# A nanobody against a Nocardia macro domain

The nanobody covered an exposed β-strand edge, the helices beside it and the adjoining loops of a macro domain-containing protein from Nocardia. All structures and binding outcomes described here were computed, not measured.

Target: MAYRAEETGQRGVLQSCYRRCLEVADELGALSLAVPAIATGTYGFPSDQAAGIAIATIRSTPTSVRRIRIVAFDEPTHTALANALNKAESSETRLG

Starting nanobody: EVQLVESGGGTVQPGGSLRLSCEVSGTISSIYAMGWDRQAPGKQRELVATISRDGKIDYADSVKGRFAISRDKDKNTVYLEMNNLKPEDTAVYYCDVVVRYPRRGIFEFSWGQGTQVTVSS

Modelled complex:
Amino acid sequence: MAYRAEETGQRGVLQSCYRRCLEVADELGALSLAVPAIATGTYGFPSDQAAGIAIATIRSTPTSVRRIRIVAFDEPTHTALANALNKAESSETRLG
Amino acid sequence: EVQLVESGGGTVQPGGSLRLSCEVSGTISSIYAMGWDRQAPGKQRELVATISRDGKIDYADSVKGRFAISRDKDKNTVYLEMNNLKPEDTAVYYCDVVVRYPRRGIFEFSWGQGTQVTVSS
Repeated sequence: MAYRAEETGQRGVLQSCYRRCLEVADELGALSLAVPAIATGTYGFPSDQAAGIAIATIRSTPTSVRRIRIVAFDEPTHTALANALNKAESSETRLG
Repeated sequence: EVQLVESGGGTVQPGGSLRLSCEVSGTISSIYAMGWDRQAPGKQRELVATISRDGKIDYADSVKGRFAISRDKDKNTVYLEMNNLKPEDTAVYYCDVVVRYPRRGIFEFSWGQGTQVTVSS
């Protein structure tokens, strides 16, 4: 899915994508969910920021889903997700 | 499949302490990280602390110096020692486990039902 390059708008749309996946899963009564890692390459949104948003959104969204798989289809995205998973919330994006 | 059971929540006075436990069972072949999240009423869920398989630890700034995460080296059990508790620490605390499947490009999050911590004066 491709988004505009504006940082604030891209963050909100990306967050909404992951939130909506969880909302639909809840409406269906699903306890597990698999999602692709959403790429933002050609629109200038860095993959490390996209990964950070994915992880933070999944961890912060209330849901009845108890198991979520994130699938990365390329090495940079997989590495970005791994790096985002090793950080607590406030280390990069909130307080600096 | 991974199964998680949190325990140790309760009601304490400000300044008090609690210790949360999370027992992880099932098919636990590729655990990448374990951690604790919390959600207060009307707030977003936030990551509180993480510990990786190789022992690297990270904390949210709001809990540094007061909370300590640890892991039983012989089990997949993770603990959160919470000291000097404040009313703003009141939340449901969730254990999370991340499993990594690098050849398949998959990270799998699992978390439990949560345990309530209430800090009230």

Numbering is sequential along each chain, without an antibody scheme. The binder's CDR3 and neighboring Trp111 made backbone hydrogen bonds to target Arg66, Ile68, Ile70 and Ala72, while CDR1 and CDR2 lay near target Asn86 and Ala88. Each mutant was compared with its parent, the best design up to that point.

## Arg100→Leu

Arg100→Leu left predicted affinity about the same, and the parent was kept. The arginine had hydrogen-bonded to and rested against target His78, which leucine only grazed, so that interaction appeared dispensable.

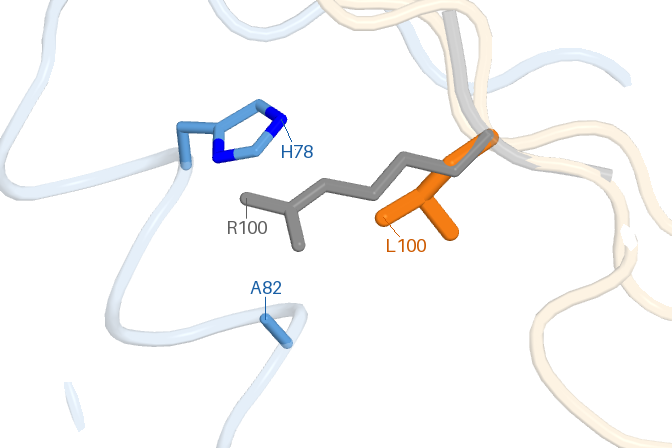
Arg100→Leu near target His78 and Ala82, with the old side chain gray, the new one orange and target residues blue. The close-ups each come from a single predicted structure, whose polar contacts are dashed; some don't hold up in repeat predictions, and the text doesn't count them.

## Asp58→Tyr

Asp58→Tyr was expected to enhance affinity and became the parent. This CDR2 aspartate had touched target Lys87 and Ala88, hydrogen-bonding to the latter's backbone. Tyrosine lay against Ala88 and Glu89 instead, and a neutral ring may suit this loop better than a carboxylate near Glu89.

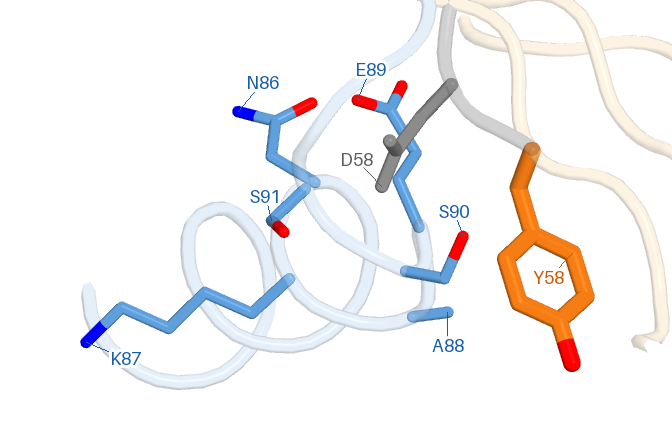
Asp58→Tyr beside target Asn86 through Ser91.

## Arg100→Lys/Phe107→His

Arg100→Lys/Phe107→His scored far below the parent. Binder Phe107 had nestled among target His78, Leu81, Ala82 and Leu85. Histidine kept the backbone bond to Ile70 but lost Leu81 and Ala82, while lysine lost the hydrogen bond to His78. Since Arg100 had already proved replaceable, the polar ring in a largely hydrophobic site was the likelier cause.

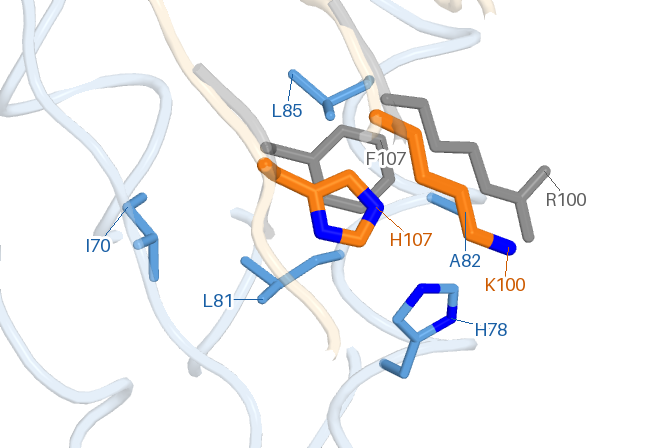
Arg100→Lys/Phe107→His with target Ile70, His78, Leu81, Ala82 and Leu85.

## Ile57→Leu/Phe109→Leu

Predicted affinity was higher for Ile57→Leu/Phe109→Leu, and both substitutions were carried forward. Binder position 57 only skimmed the target either way. Leu109 retained the backbone bond to target Ile68 and contact with Leu85, but gave up Ile55 and Ile70. These contacts did not explain the gain, and neither substitution was tested alone.

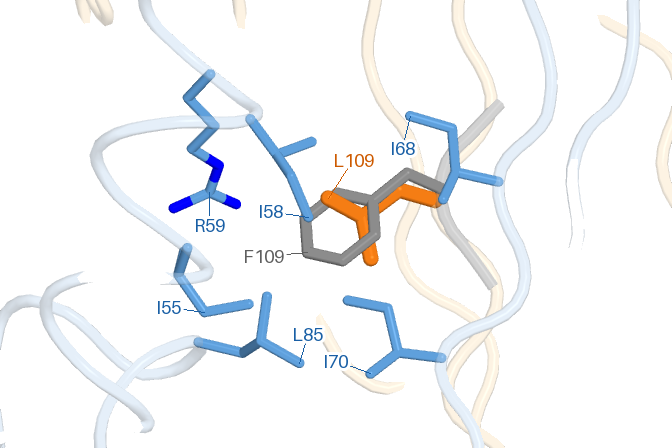
Phe109→Leu among target Ile55, Ile68, Ile70 and Leu85.

## Tyr32→Lys

Tyr32→Lys was a poorer predicted binder than the parent. The CDR1 tyrosine had covered target Ala82, Leu85 and Asn86 and hydrogen-bonded to the Ala82 backbone. Lysine hardly reached Asn86, and a flexible, charged chain was probably a poor match for this partly nonpolar helix face.

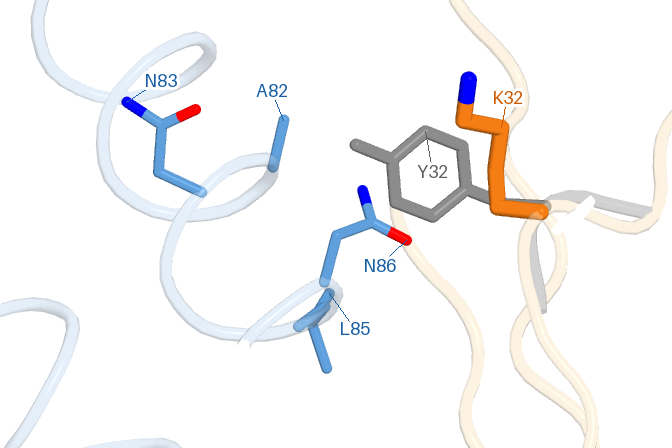
Tyr32→Lys facing target Ala82, Leu85 and Asn86.

## Ala33→Ser/Gly105→Leu

Ala33→Ser/Gly105→Leu scored above the parent and replaced it. Binder Ala33 had brushed target Leu85, and serine made no lasting contact. Leu105 preserved glycine's backbone bond to target Ala72 while adding contacts with Ala72, Asp74, Glu75 and His78. That extra packing plausibly supplied the gain, although the two substitutions were not separated.

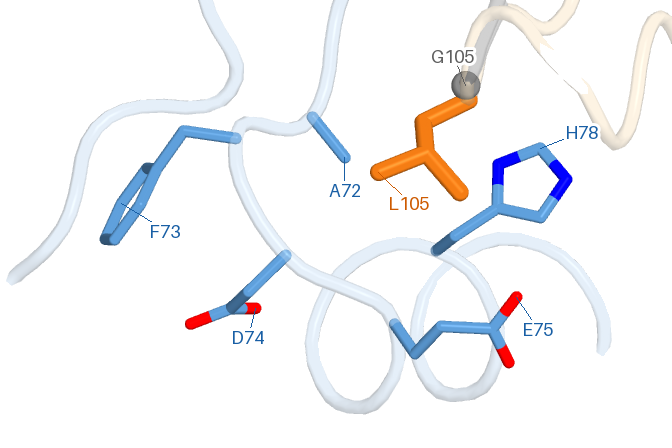
Gly105→Leu against target Ala72, Asp74, Glu75 and His78.

## Leu105→Tyr/Glu108→Phe

Leu105→Tyr/Glu108→Phe was expected to reduce affinity and was dropped. Tyrosine kept leucine's contacts and added target Phe73. Phenylalanine, however, touched only target Arg69, where glutamate had formed salt bridges with both Arg67 and Arg69. Losing that charge pairing seemed the more likely cost.

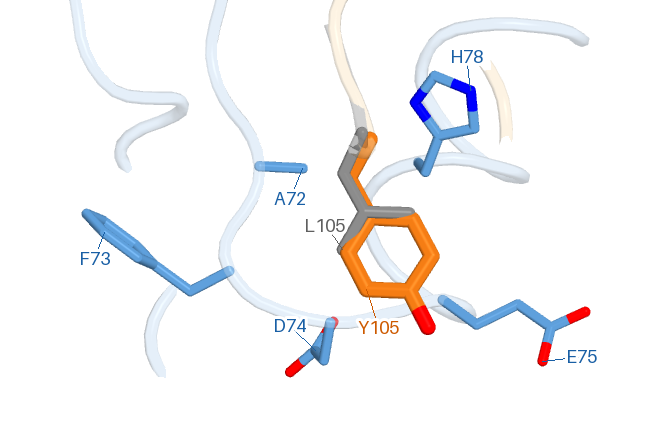
Leu105→Tyr beside target Ala72 through Glu75, and His78.

## Glu108→Asp

With Glu108→Asp, predicted affinity was essentially unchanged, so glutamate stayed. The shorter acid no longer packed against target Arg67 but still formed salt bridges with it and Arg69, suggesting that charge mattered more than length.

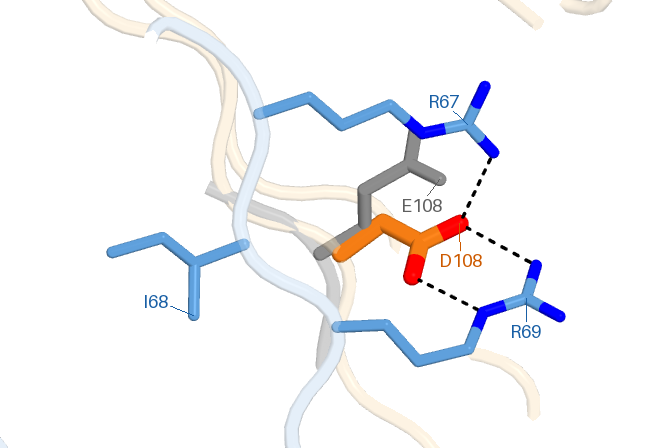
Glu108→Asp near target Arg67 and Arg69.

## Tyr58→Met/Glu108→Trp

Tyr58→Met/Glu108→Trp scored below the parent. Methionine kept tyrosine's contact with target Ala88 and added Asn86. Tryptophan spread over target Arg67, Ile68 and Arg69 without the salt bridges. Broader packing apparently could not replace the acid, though methionine may have shared the blame.

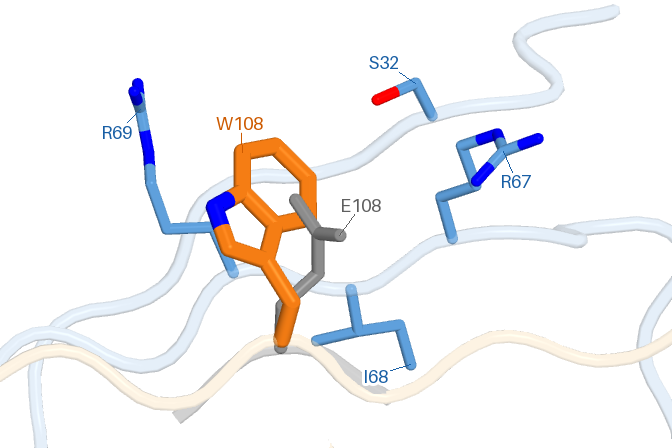
Glu108→Trp over target Arg67, Ile68 and Arg69.

## Ser52→Ala/Ser110→Pro

Predicted affinity was much lower for Ser52→Ala/Ser110→Pro, which was discarded. Binder position 52 remained at the margin of the interface. Proline lost serine's hydrogen bond to target Arg67, and framework contacts with target Ser60 and Pro62 also disappeared. With its constrained backbone and no amide hydrogen, proline may have distorted the paired strand.

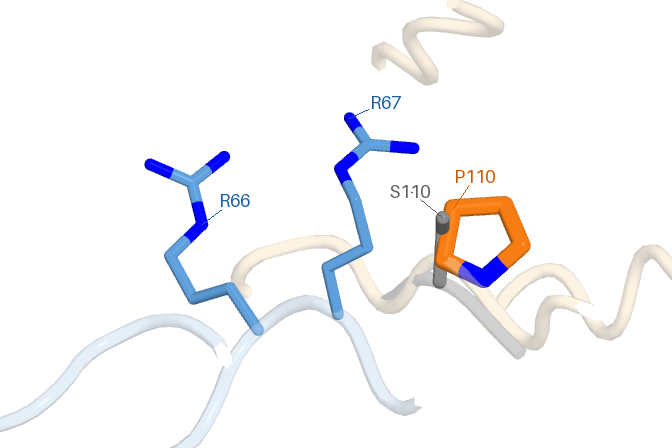
Ser110→Pro next to target Arg66 and Arg67.

## Tyr32→Phe/Ser33→Leu

Tyr32→Phe/Ser33→Leu scored level with the parent and was not adopted. Phenylalanine gave up the hydrogen bond to target Ala82 but still covered Ala82 and Asn86, and both new side chains reached Leu85. The hydroxyl thus seemed unnecessary, unless the added packing offset its loss.

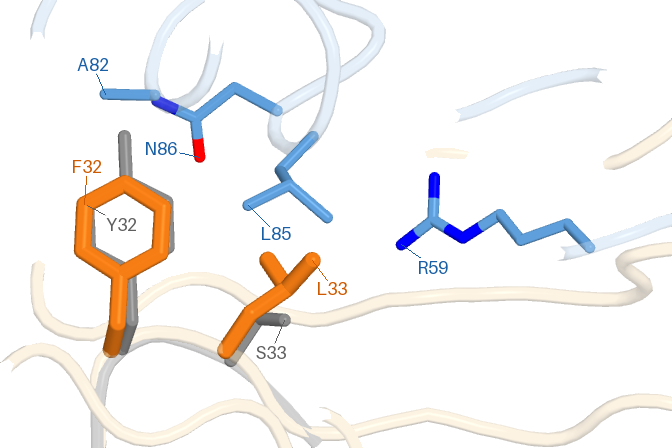
Tyr32→Phe/Ser33→Leu near target Ala82, Leu85 and Asn86.

## Pro102→Arg/Leu109→Asp

Pro102→Arg/Leu109→Asp was a far poorer predicted binder, and its placement was too uncertain to assign contacts. In the parent, Pro102 had only grazed target His78, while Leu109 made the backbone bond to Ile68. A carboxylate in those hydrophobic surroundings would probably be costly, but removing proline could also have changed the loop.

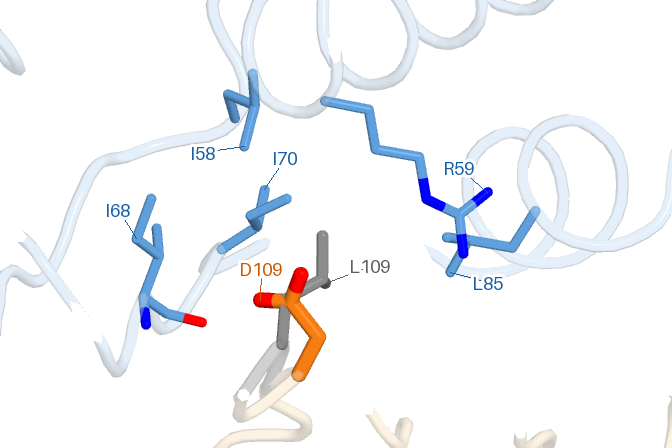
Leu109→Asp, laid onto the parent's pose, among target Ile58, Ile68, Ile70 and Leu85.

## Phe107→Arg

Phe107→Arg was expected to reduce affinity sharply and was rejected. Arginine kept the backbone bond to target Ile70 and even gained a hydrogen bond to His78, but lost Leu81. This single substitution showed how sensitive the position was, presumably because partly burying a charge cost more than the new bond returned.

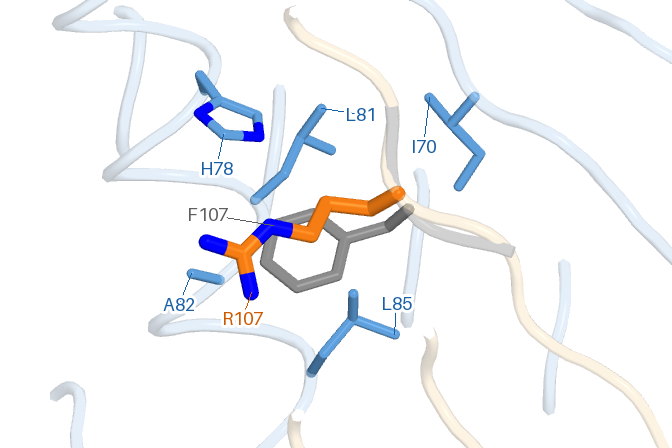
Phe107→Arg among target Ile70, His78, Leu81, Ala82 and Leu85.

## Ser52→Lys/Lys56→Asn

Ser52→Lys/Lys56→Asn made no appreciable difference to predicted affinity, and the parent stood. The once peripheral position 52 gained a hydrogen bond to target Asn86 and a salt bridge with Glu89. Meanwhile, position 56 let go of Glu89, and binder Tyr32 lost its hold on the helix. The gains and losses may have cancelled.

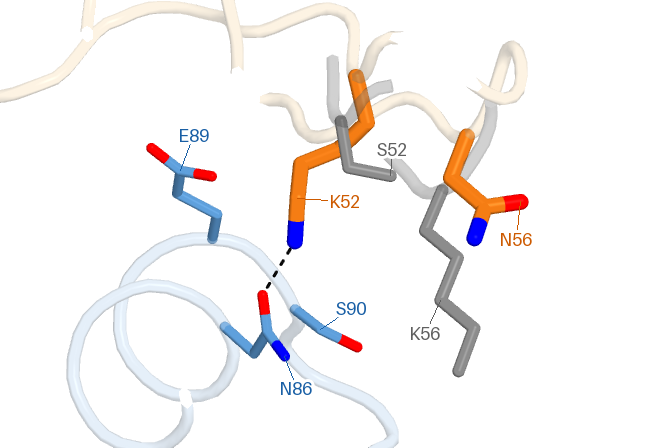
Ser52→Lys/Lys56→Asn near target Asn86, Glu89 and Ser90.

## Tyr58→Ser/Phe107→Leu

Predicted affinity was lower with Tyr58→Ser/Phe107→Leu, and neither substitution was kept. Serine traded packing on target Ala88 for a hydrogen bond to its backbone, like that of the original aspartate. Leucine reached the same target residues as phenylalanine but may have filled the site less fully. Either lost ring could have been responsible.

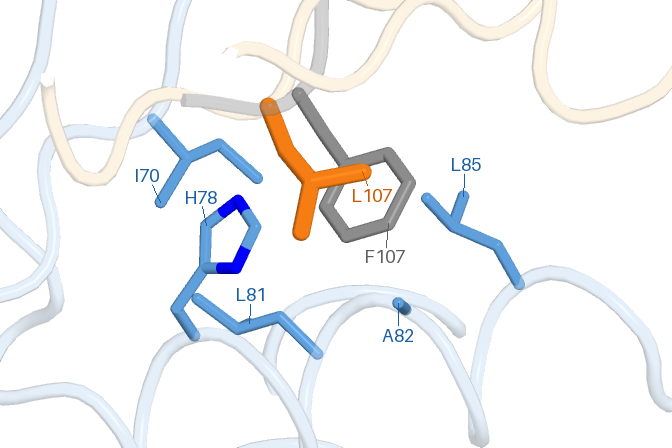
Phe107→Leu with target Ile70, His78, Leu81, Ala82 and Leu85.

## Phe107→Leu/Glu108→Tyr

Phe107→Leu/Glu108→Tyr scored far below the parent. Leucine again kept phenylalanine's partners, while tyrosine lay against target Arg67 and Arg69 without salt bridges. Hydrogen bonds from binder Val2, Tyr32 and Arg45 also disappeared. The smaller hydrophobic side chain and missing charge may have compounded each other.

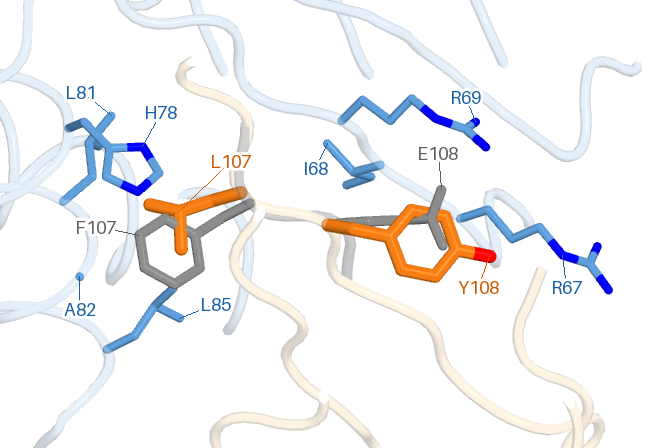
Phe107→Leu/Glu108→Tyr with target Arg67, Arg69, His78, Leu81, Ala82 and Leu85.

## Ser52→Asp/Arg100→Lys

Ser52→Asp/Arg100→Lys was about as good a predicted binder as the parent, which was retained. Aspartate lost serine's faint contact with target Asn86, and lysine touched His78 without arginine's hydrogen bond. This tolerance pointed further to Phe107→His as the source of the earlier large drop.

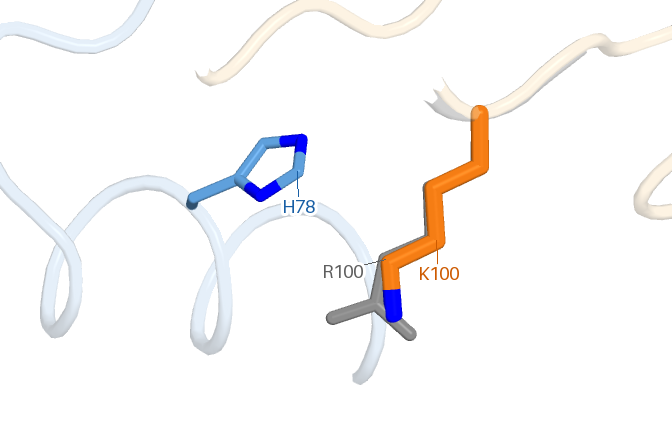
Arg100→Lys beside target His78.

## What this target wants from a binder

The best design carried Ala33→Ser/Ile57→Leu/Asp58→Tyr/Gly105→Leu/Phe109→Leu. Its predicted affinity was far higher than that of the starting nanobody, and its interface was modelled with confidence.

Final nanobody: EVQLVESGGGTVQPGGSLRLSCEVSGTISSIYSMGWDRQAPGKQRELVATISRDGKLYYADSVKGRFAISRDKDKNTVYLEMNNLKPEDTAVYYCDVVVRYPRRLIFELSWGQGTQVTVSS

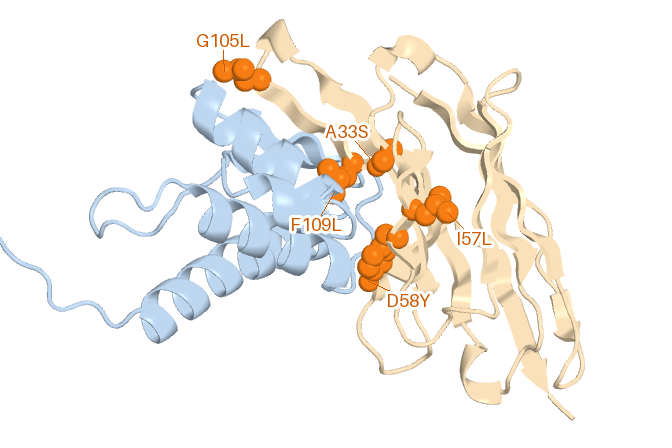
The final complex, with the target pale blue, the binder pale orange and side chains differing from the start as orange spheres.

The predictions favored a binder strand paired with the target's edge through the backbones of positions 105, 107, 109 and 111. Along it, they favored phenylalanine at 107 against target His78, Leu81, Ala82 and Leu85, and either acid at 108 facing target Arg67 and Arg69. Leucines at 105 and 109 were also favored, though each arrived with a second substitution.

Outside CDR3, the predictions favored tyrosine at binder position 58 against target Ala88 and an aromatic ring at 32 over the helix. Binder positions 52 and 100 tolerated varied side chains.

The clearest things to avoid were arginine at binder position 107 and lysine at 32. Paired substitutions also argued against histidine or leucine at 107, aromatic residues at 108, aspartate at 109 and proline at 110.